User: The target is UPF0225 protein SAMN05660964_00975 from Thiotrichales.

Target: MSHCPCGSAQTYNQCCRMYHDGKTAPTAEALMRSRYSAYVLRNGAYLHRSWHSSTRPNKKSLLQLPSTDWLGLEIVRTEQGGEQDTQGIVEFIARYREGEQVGELHETSRFVKEGGKWFYVDGLAPP

Starting minibinder: HHREIKRLAIRILDAYLDADEETLAARLRPALGEAVDFLDRNAPGALENPGGVENAELRGFARSVRDTIRAVDAGKSKEDIRPLMDRLWRFILP

All structures and binding effects here are computed predictions, with nothing measured experimentally.

What happens on changing binder tryptophan 89 to phenylalanine and leucine 93 to methionine? Trp89 touches target Ser61, Leu62, Leu65 and Pro66, while Leu93 touches target Tyr39, Trp70 and Leu105.

Model: Predicted affinity falls, so the start remains the current lead. Phe89 loses target Ser61 and Leu62, while Met93 adds Pro66. The smaller ring may be responsible, but the effects are not separated.

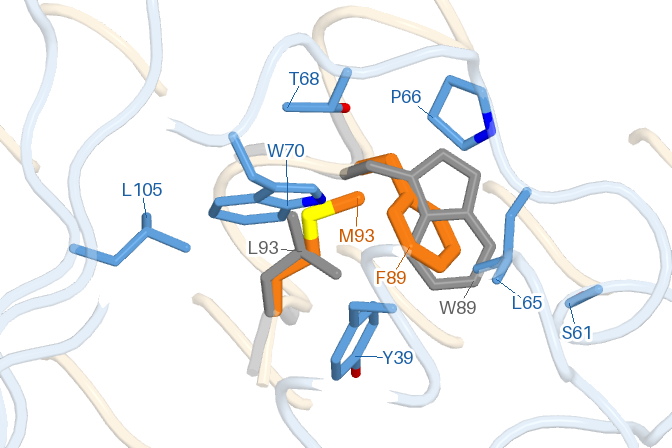
Tryptophan 89 to phenylalanine and leucine 93 to methionine near target Tyr39 and Pro66, with old side chains gray, new ones orange and target residues blue. Throughout, dashed lines are the polar contacts of just the one model drawn; the text goes by what most predictions agree on, which may be fewer bonds.

User: What about arginine 82 to aspartate with isoleucine 92 to asparagine? Arg82 grazes target Gln64, and Ile92 rests against target Trp51.

Model: Predicted binding is greatly reduced, with no reliable placement of the binder. Either the charge reversal or the loss of a hydrophobic side chain could contribute.

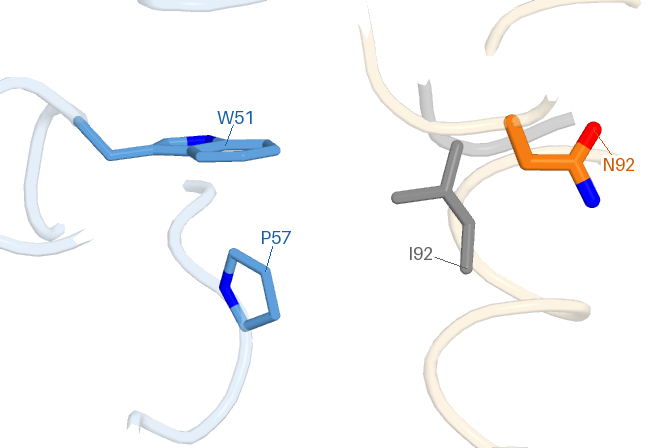
Isoleucine 92 to asparagine beside target Trp51 and Pro57.

User: And isoleucine 92 to arginine with aspartate 86 to serine? Asp86 touches target Pro66.

Model: This candidate ranks far lower, and its binding geometry is uncertain. Position 92 may need a nonpolar residue, though neither polar substitution appears alone.

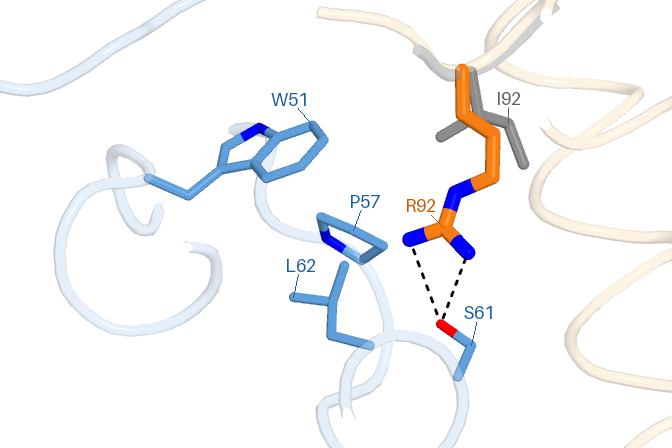
Isoleucine 92 to arginine near target Trp51 and Leu62.

User: Binder Asp18 hydrogen-bonds to target Asn58. How does aspartate 18 to glutamine fare?

Model: It is predicted to impair binding. Gln18 only brushes Asn58, suggesting that the shorter, charged aspartate is better suited to that bond.

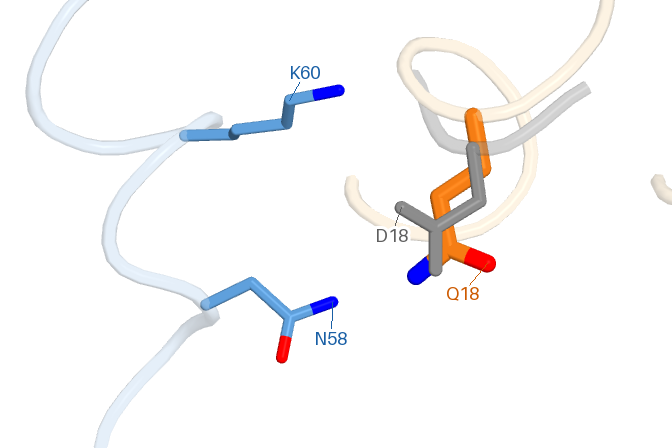
Aspartate 18 to glutamine near target Asn58 and Lys60.

User: What about aspartate 14 to asparagine with leucine 93 to valine? Asp14 touches target Pro57 and hydrogen-bonds to Ser61 and the Asn58 backbone.

Model: Predicted binding is essentially unchanged, and neither is kept. Asn14 loses Pro57 and the backbone bond, while Val93 retains leucine's partners. Gains elsewhere, including a salt bridge from binder Arg87 to target Glu98, may compensate.

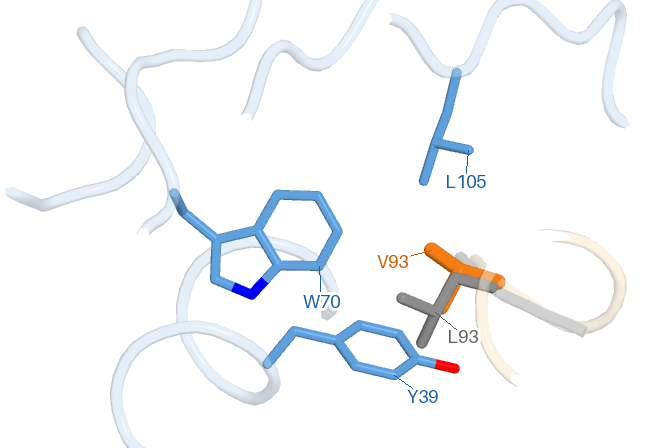
Leucine 93 to valine among target Tyr39, Trp70 and Leu105.

User: Binder Ile10 lies against target Pro57. What follows from isoleucine 10 to aspartate with tryptophan 89 to aspartate?

Model: Predicted affinity falls sharply, and no dependable complex emerges. Burying carboxylates against largely nonpolar surfaces is probably costly.

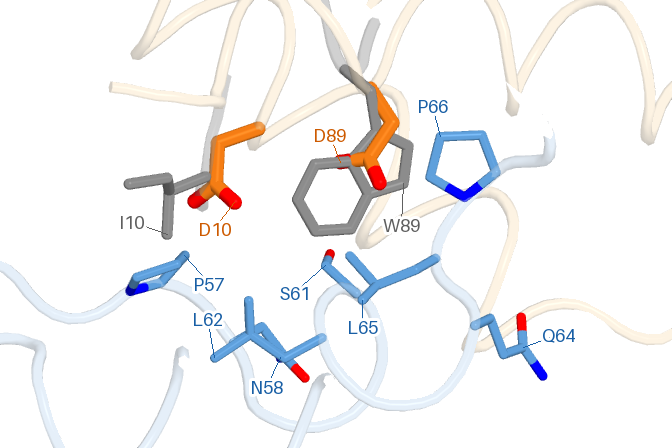
Isoleucine 10 and tryptophan 89 to aspartate near target Pro57 and Leu65.

User: And tryptophan 89 to tyrosine with leucine 93 to proline, facing target Leu65 and Trp70 respectively?

Model: The pair ranks higher and becomes the current lead. Tyr89 hydrogen-bonds to the target backbone at Ser61 and Gln64 while still touching Leu65 and Pro66. Pro93 keeps leucine's partners and may stiffen the binder's tail. Either could help.

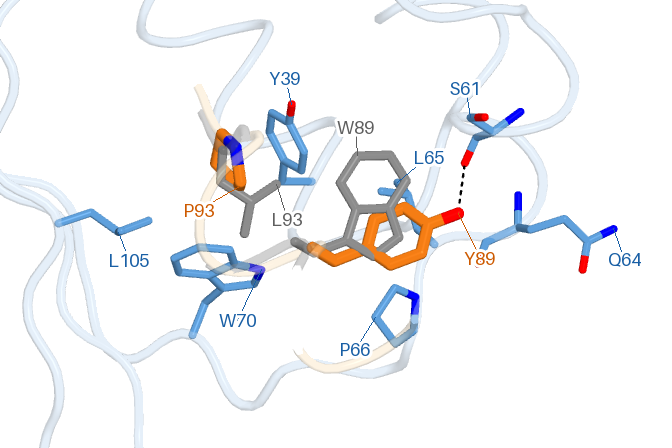
Tryptophan 89 to tyrosine and leucine 93 to proline near target Ser61, Gln64 and Trp70.

User: Given those backbone bonds, what does tyrosine 89 to phenylalanine do?

Model: It is predicted to destabilize the complex severely. The ring still meets target Leu65 and Pro66, but both bonds vanish, and binder Pro93 loses target Tyr39 and Trp70. A ring this size apparently needs its hydroxyl.

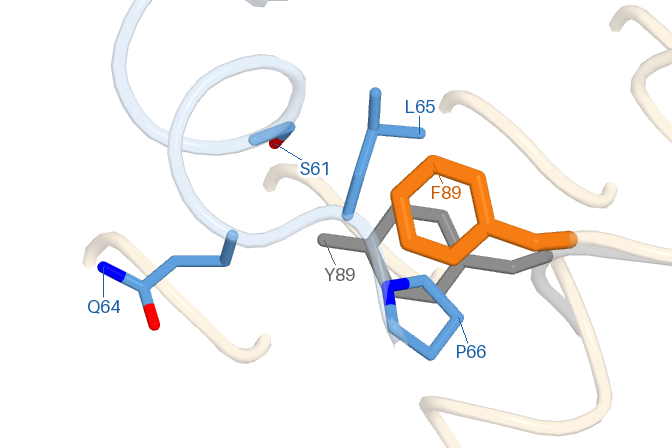
Tyrosine 89 to phenylalanine beside target Ser61 and Gln64.

User: What about aspartate 14 to asparagine alone, at the contact with target Pro57, Asn58 and Ser61?

Model: Predicted affinity falls steeply. Asn14 again loses Pro57 and the Asn58 backbone bond, and binder Asp18 also loses its bond to Asn58. The earlier tolerance may have depended on Val93 or Trp89.

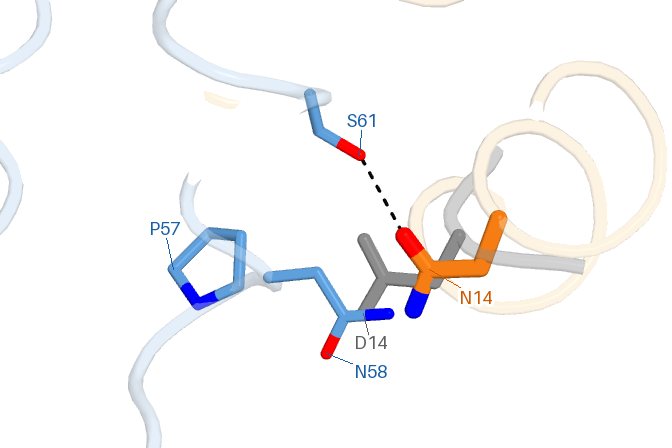
Aspartate 14 to asparagine beside target Pro57, Asn58 and Ser61.

User: And tyrosine 89 to leucine, where the ring meets target Ser61, Leu65 and Pro66?

Model: It ranks far lower, without a trustworthy bound arrangement. Leucine cannot make tyrosine's side-chain hydrogen bonds, so hydrophobicity alone seems insufficient.

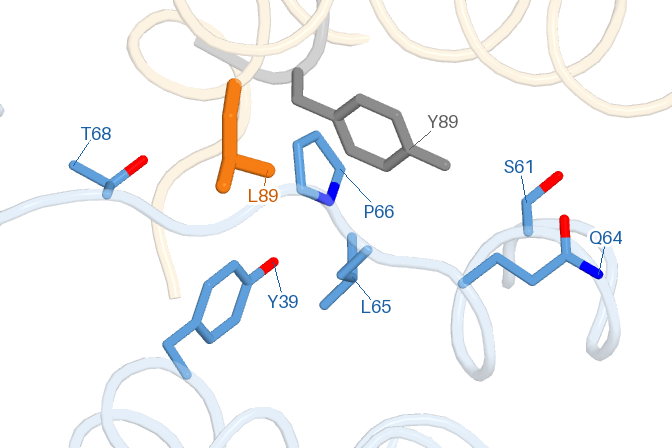
Tyrosine 89 to leucine near target Leu65 and Pro66.

User: Leu13, in the binder's first helix, touches target Ser61. How does leucine 13 to valine fare?

Model: Predicted affinity rises, and Val13 joins the current lead. It hardly reaches Ser61, while binder Arg82 gains a bond to the target's Gln64 backbone and some packing loosens elsewhere. The binder may settle differently, but the local contacts do not explain the gain.

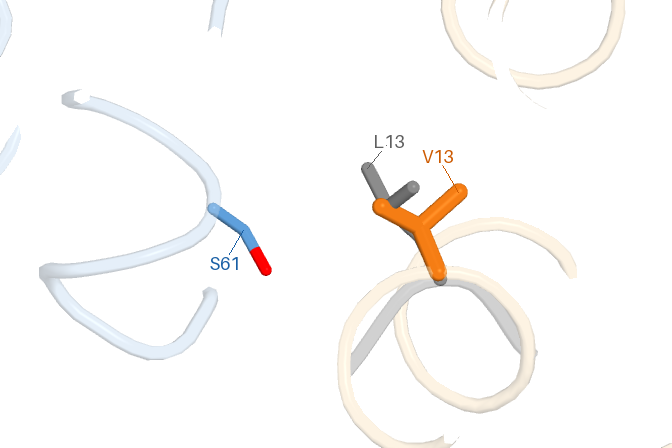
Leucine 13 to valine opposite target Ser61.

User: Binder Ile92 now only skims target Tyr39, Trp51 and Pro57. What about isoleucine 92 to methionine?

Model: Predicted binding is about the same, so isoleucine stays. Methionine lies against Trp51 and Pro57, perhaps offsetting closer packing with the cost of ordering a flexible chain.

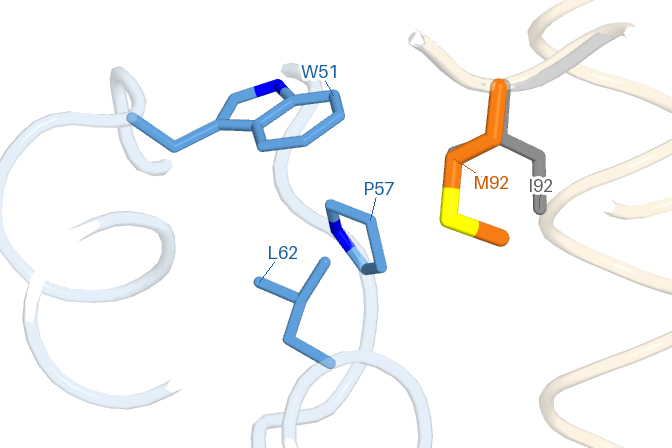
Isoleucine 92 to methionine beside target Trp51 and Pro57.

User: And histidine 2 to methionine with aspartate 18 to glutamine? His2 hydrogen-bonds to target Glu107 and touches Leu124 and Ala125; Asp18 bonds to target Asn58.

Model: Predicted binding is sharply reduced, leaving the binder's position unresolved. Disturbing polar anchors at both ends of the first helix is a plausible cause.

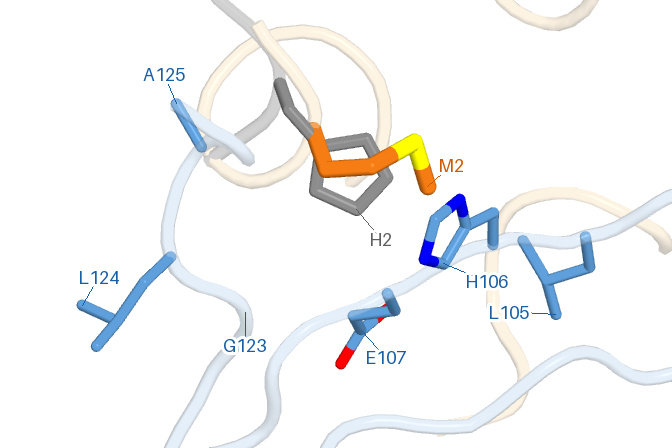
Histidine 2 to methionine near target Glu107, Leu124 and Ala125.

User: What does tyrosine 89 to tryptophan do now, with tyrosine still bonded to the target backbone?

Model: Predicted affinity holds roughly level, and tyrosine stays. Tryptophan gives up the bonds but adds target Tyr39 and Leu62, so broader packing seems an alternative. This also hints that Pro93 contributed to the earlier paired gain.

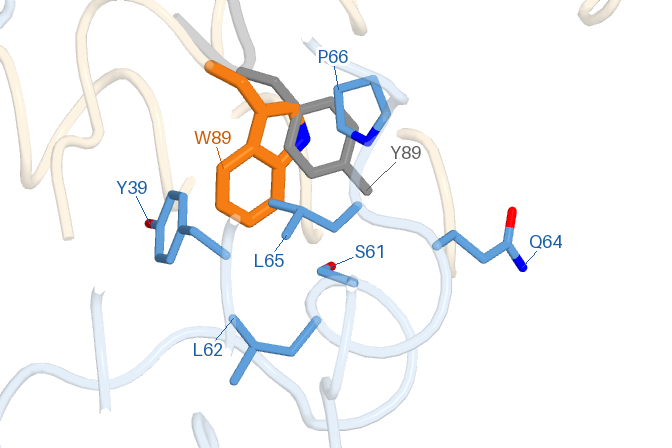
Tyrosine 89 to tryptophan near target Tyr39, Leu62 and Leu65.

User: What about valine 13 to histidine with tyrosine 89 to threonine? Both old residues face target Ser61.

Model: The candidate ranks lower. His13 hydrogen-bonds to Ser61, but Thr89 keeps only target Leu65 and Pro66, and binder Arg82 loses its bond. The losses probably outweigh the addition.

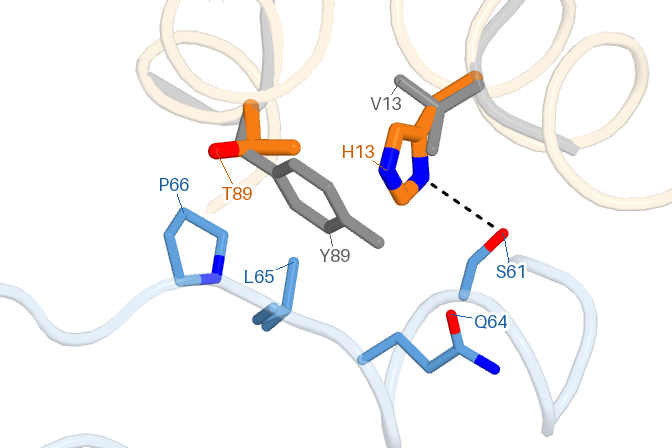
Valine 13 to histidine and tyrosine 89 to threonine near target Ser61 and Pro66.

User: And leucine 17 to asparagine with proline 94 to phenylalanine? Leu17 touches target Lys60, Ser61 and Gln64. The terminal Pro94 touches target Met32, Phe92, Glu107 and Tyr120, its backbone bonding to Arg35 and Tyr39.

Model: Predicted binding is improved, and both enter the current lead. Phe94 gives up target Glu107, Tyr120 and the Tyr39 bond, but nestles among Met32, Tyr36, Tyr39, Trp70, Phe92, Ala94 and Leu105. Asn17 adds a hydrogen bond to target Ser61. Filling the aromatic pocket and adding that bond could both contribute.

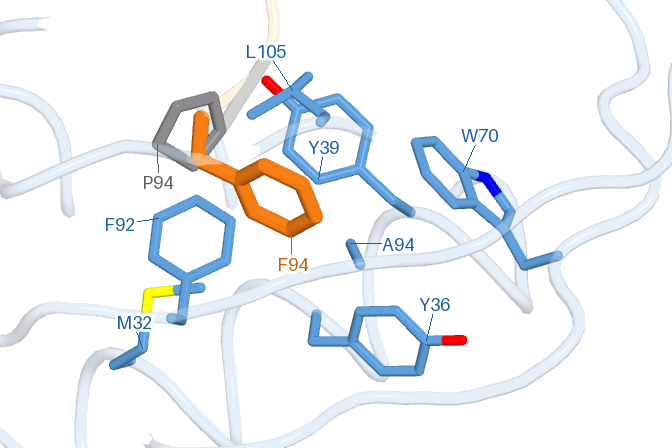
Proline 94 to phenylalanine among target Tyr36, Trp70 and Phe92.

User: With Phe94 in that pocket and Tyr89 bonded to the target backbone, what about tyrosine 89 to asparagine and phenylalanine 94 to leucine?

Model: Together they are predicted to destabilize the complex. Asn89 touches only target Pro66, and Leu94 no longer reaches target Trp70, Ala94 or Leu105. Both may be too small for their sites.

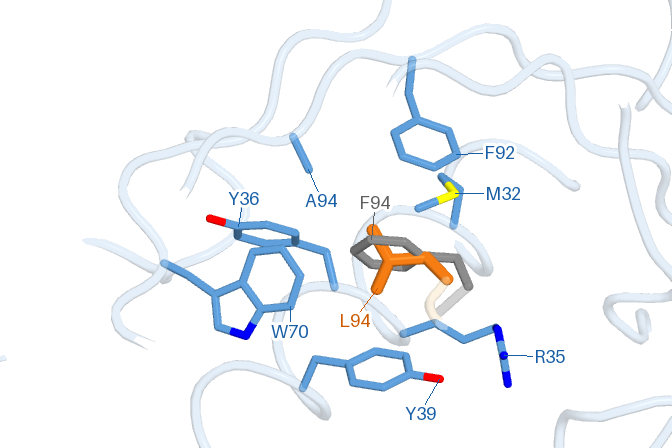
Phenylalanine 94 to leucine near target Met32, Tyr39 and Trp70.

User: Which design ranks highest overall?

Model: The one carrying Val13, Asn17, Tyr89, Pro93 and Phe94 ranks far above the start and has a confidently predicted interface.

Its sequence: HHREIKRLAIRIVDAYNDADEETLAARLRPALGEAVDFLDRNAPGALENPGGVENAELRGFARSVRDTIRAVDAGKSKEDIRPLMDRLYRFIPF

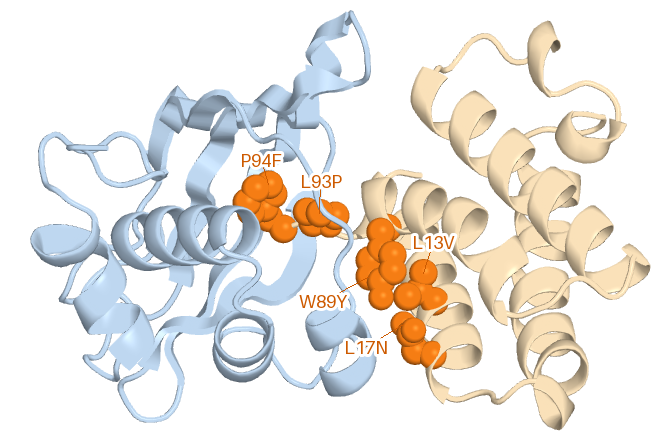
The whole complex, with the target pale blue, the binder pale orange and substituted side chains as orange spheres.

User: What does this target want from a binder?

Model: The predictions favor polar anchors along the binder's first helix. His2 and Lys6 engage target Glu107, Arg3 pairs with target Asp122, and Asp14, Asn17 and Asp18 hydrogen-bond around target Asn58 and Ser61. Between these groups, binder Ile10 covers target Pro57, and position 13 prefers valine to leucine.

At the binder's other end, they favor tyrosine or tryptophan at 89, isoleucine or methionine at 92, and Pro93 followed by a phenylalanine that fills the target's aromatic pocket. Support for Asn17, Pro93 and Phe94 comes only from paired substitutions. The predictions argue against replacing aspartate with an amide at 14 or 18 and against anything smaller than tyrosine at 89. Less directly, they disfavor losing His2, placing a charge at 10 or a polar residue at 92, and shrinking the side chain at 94.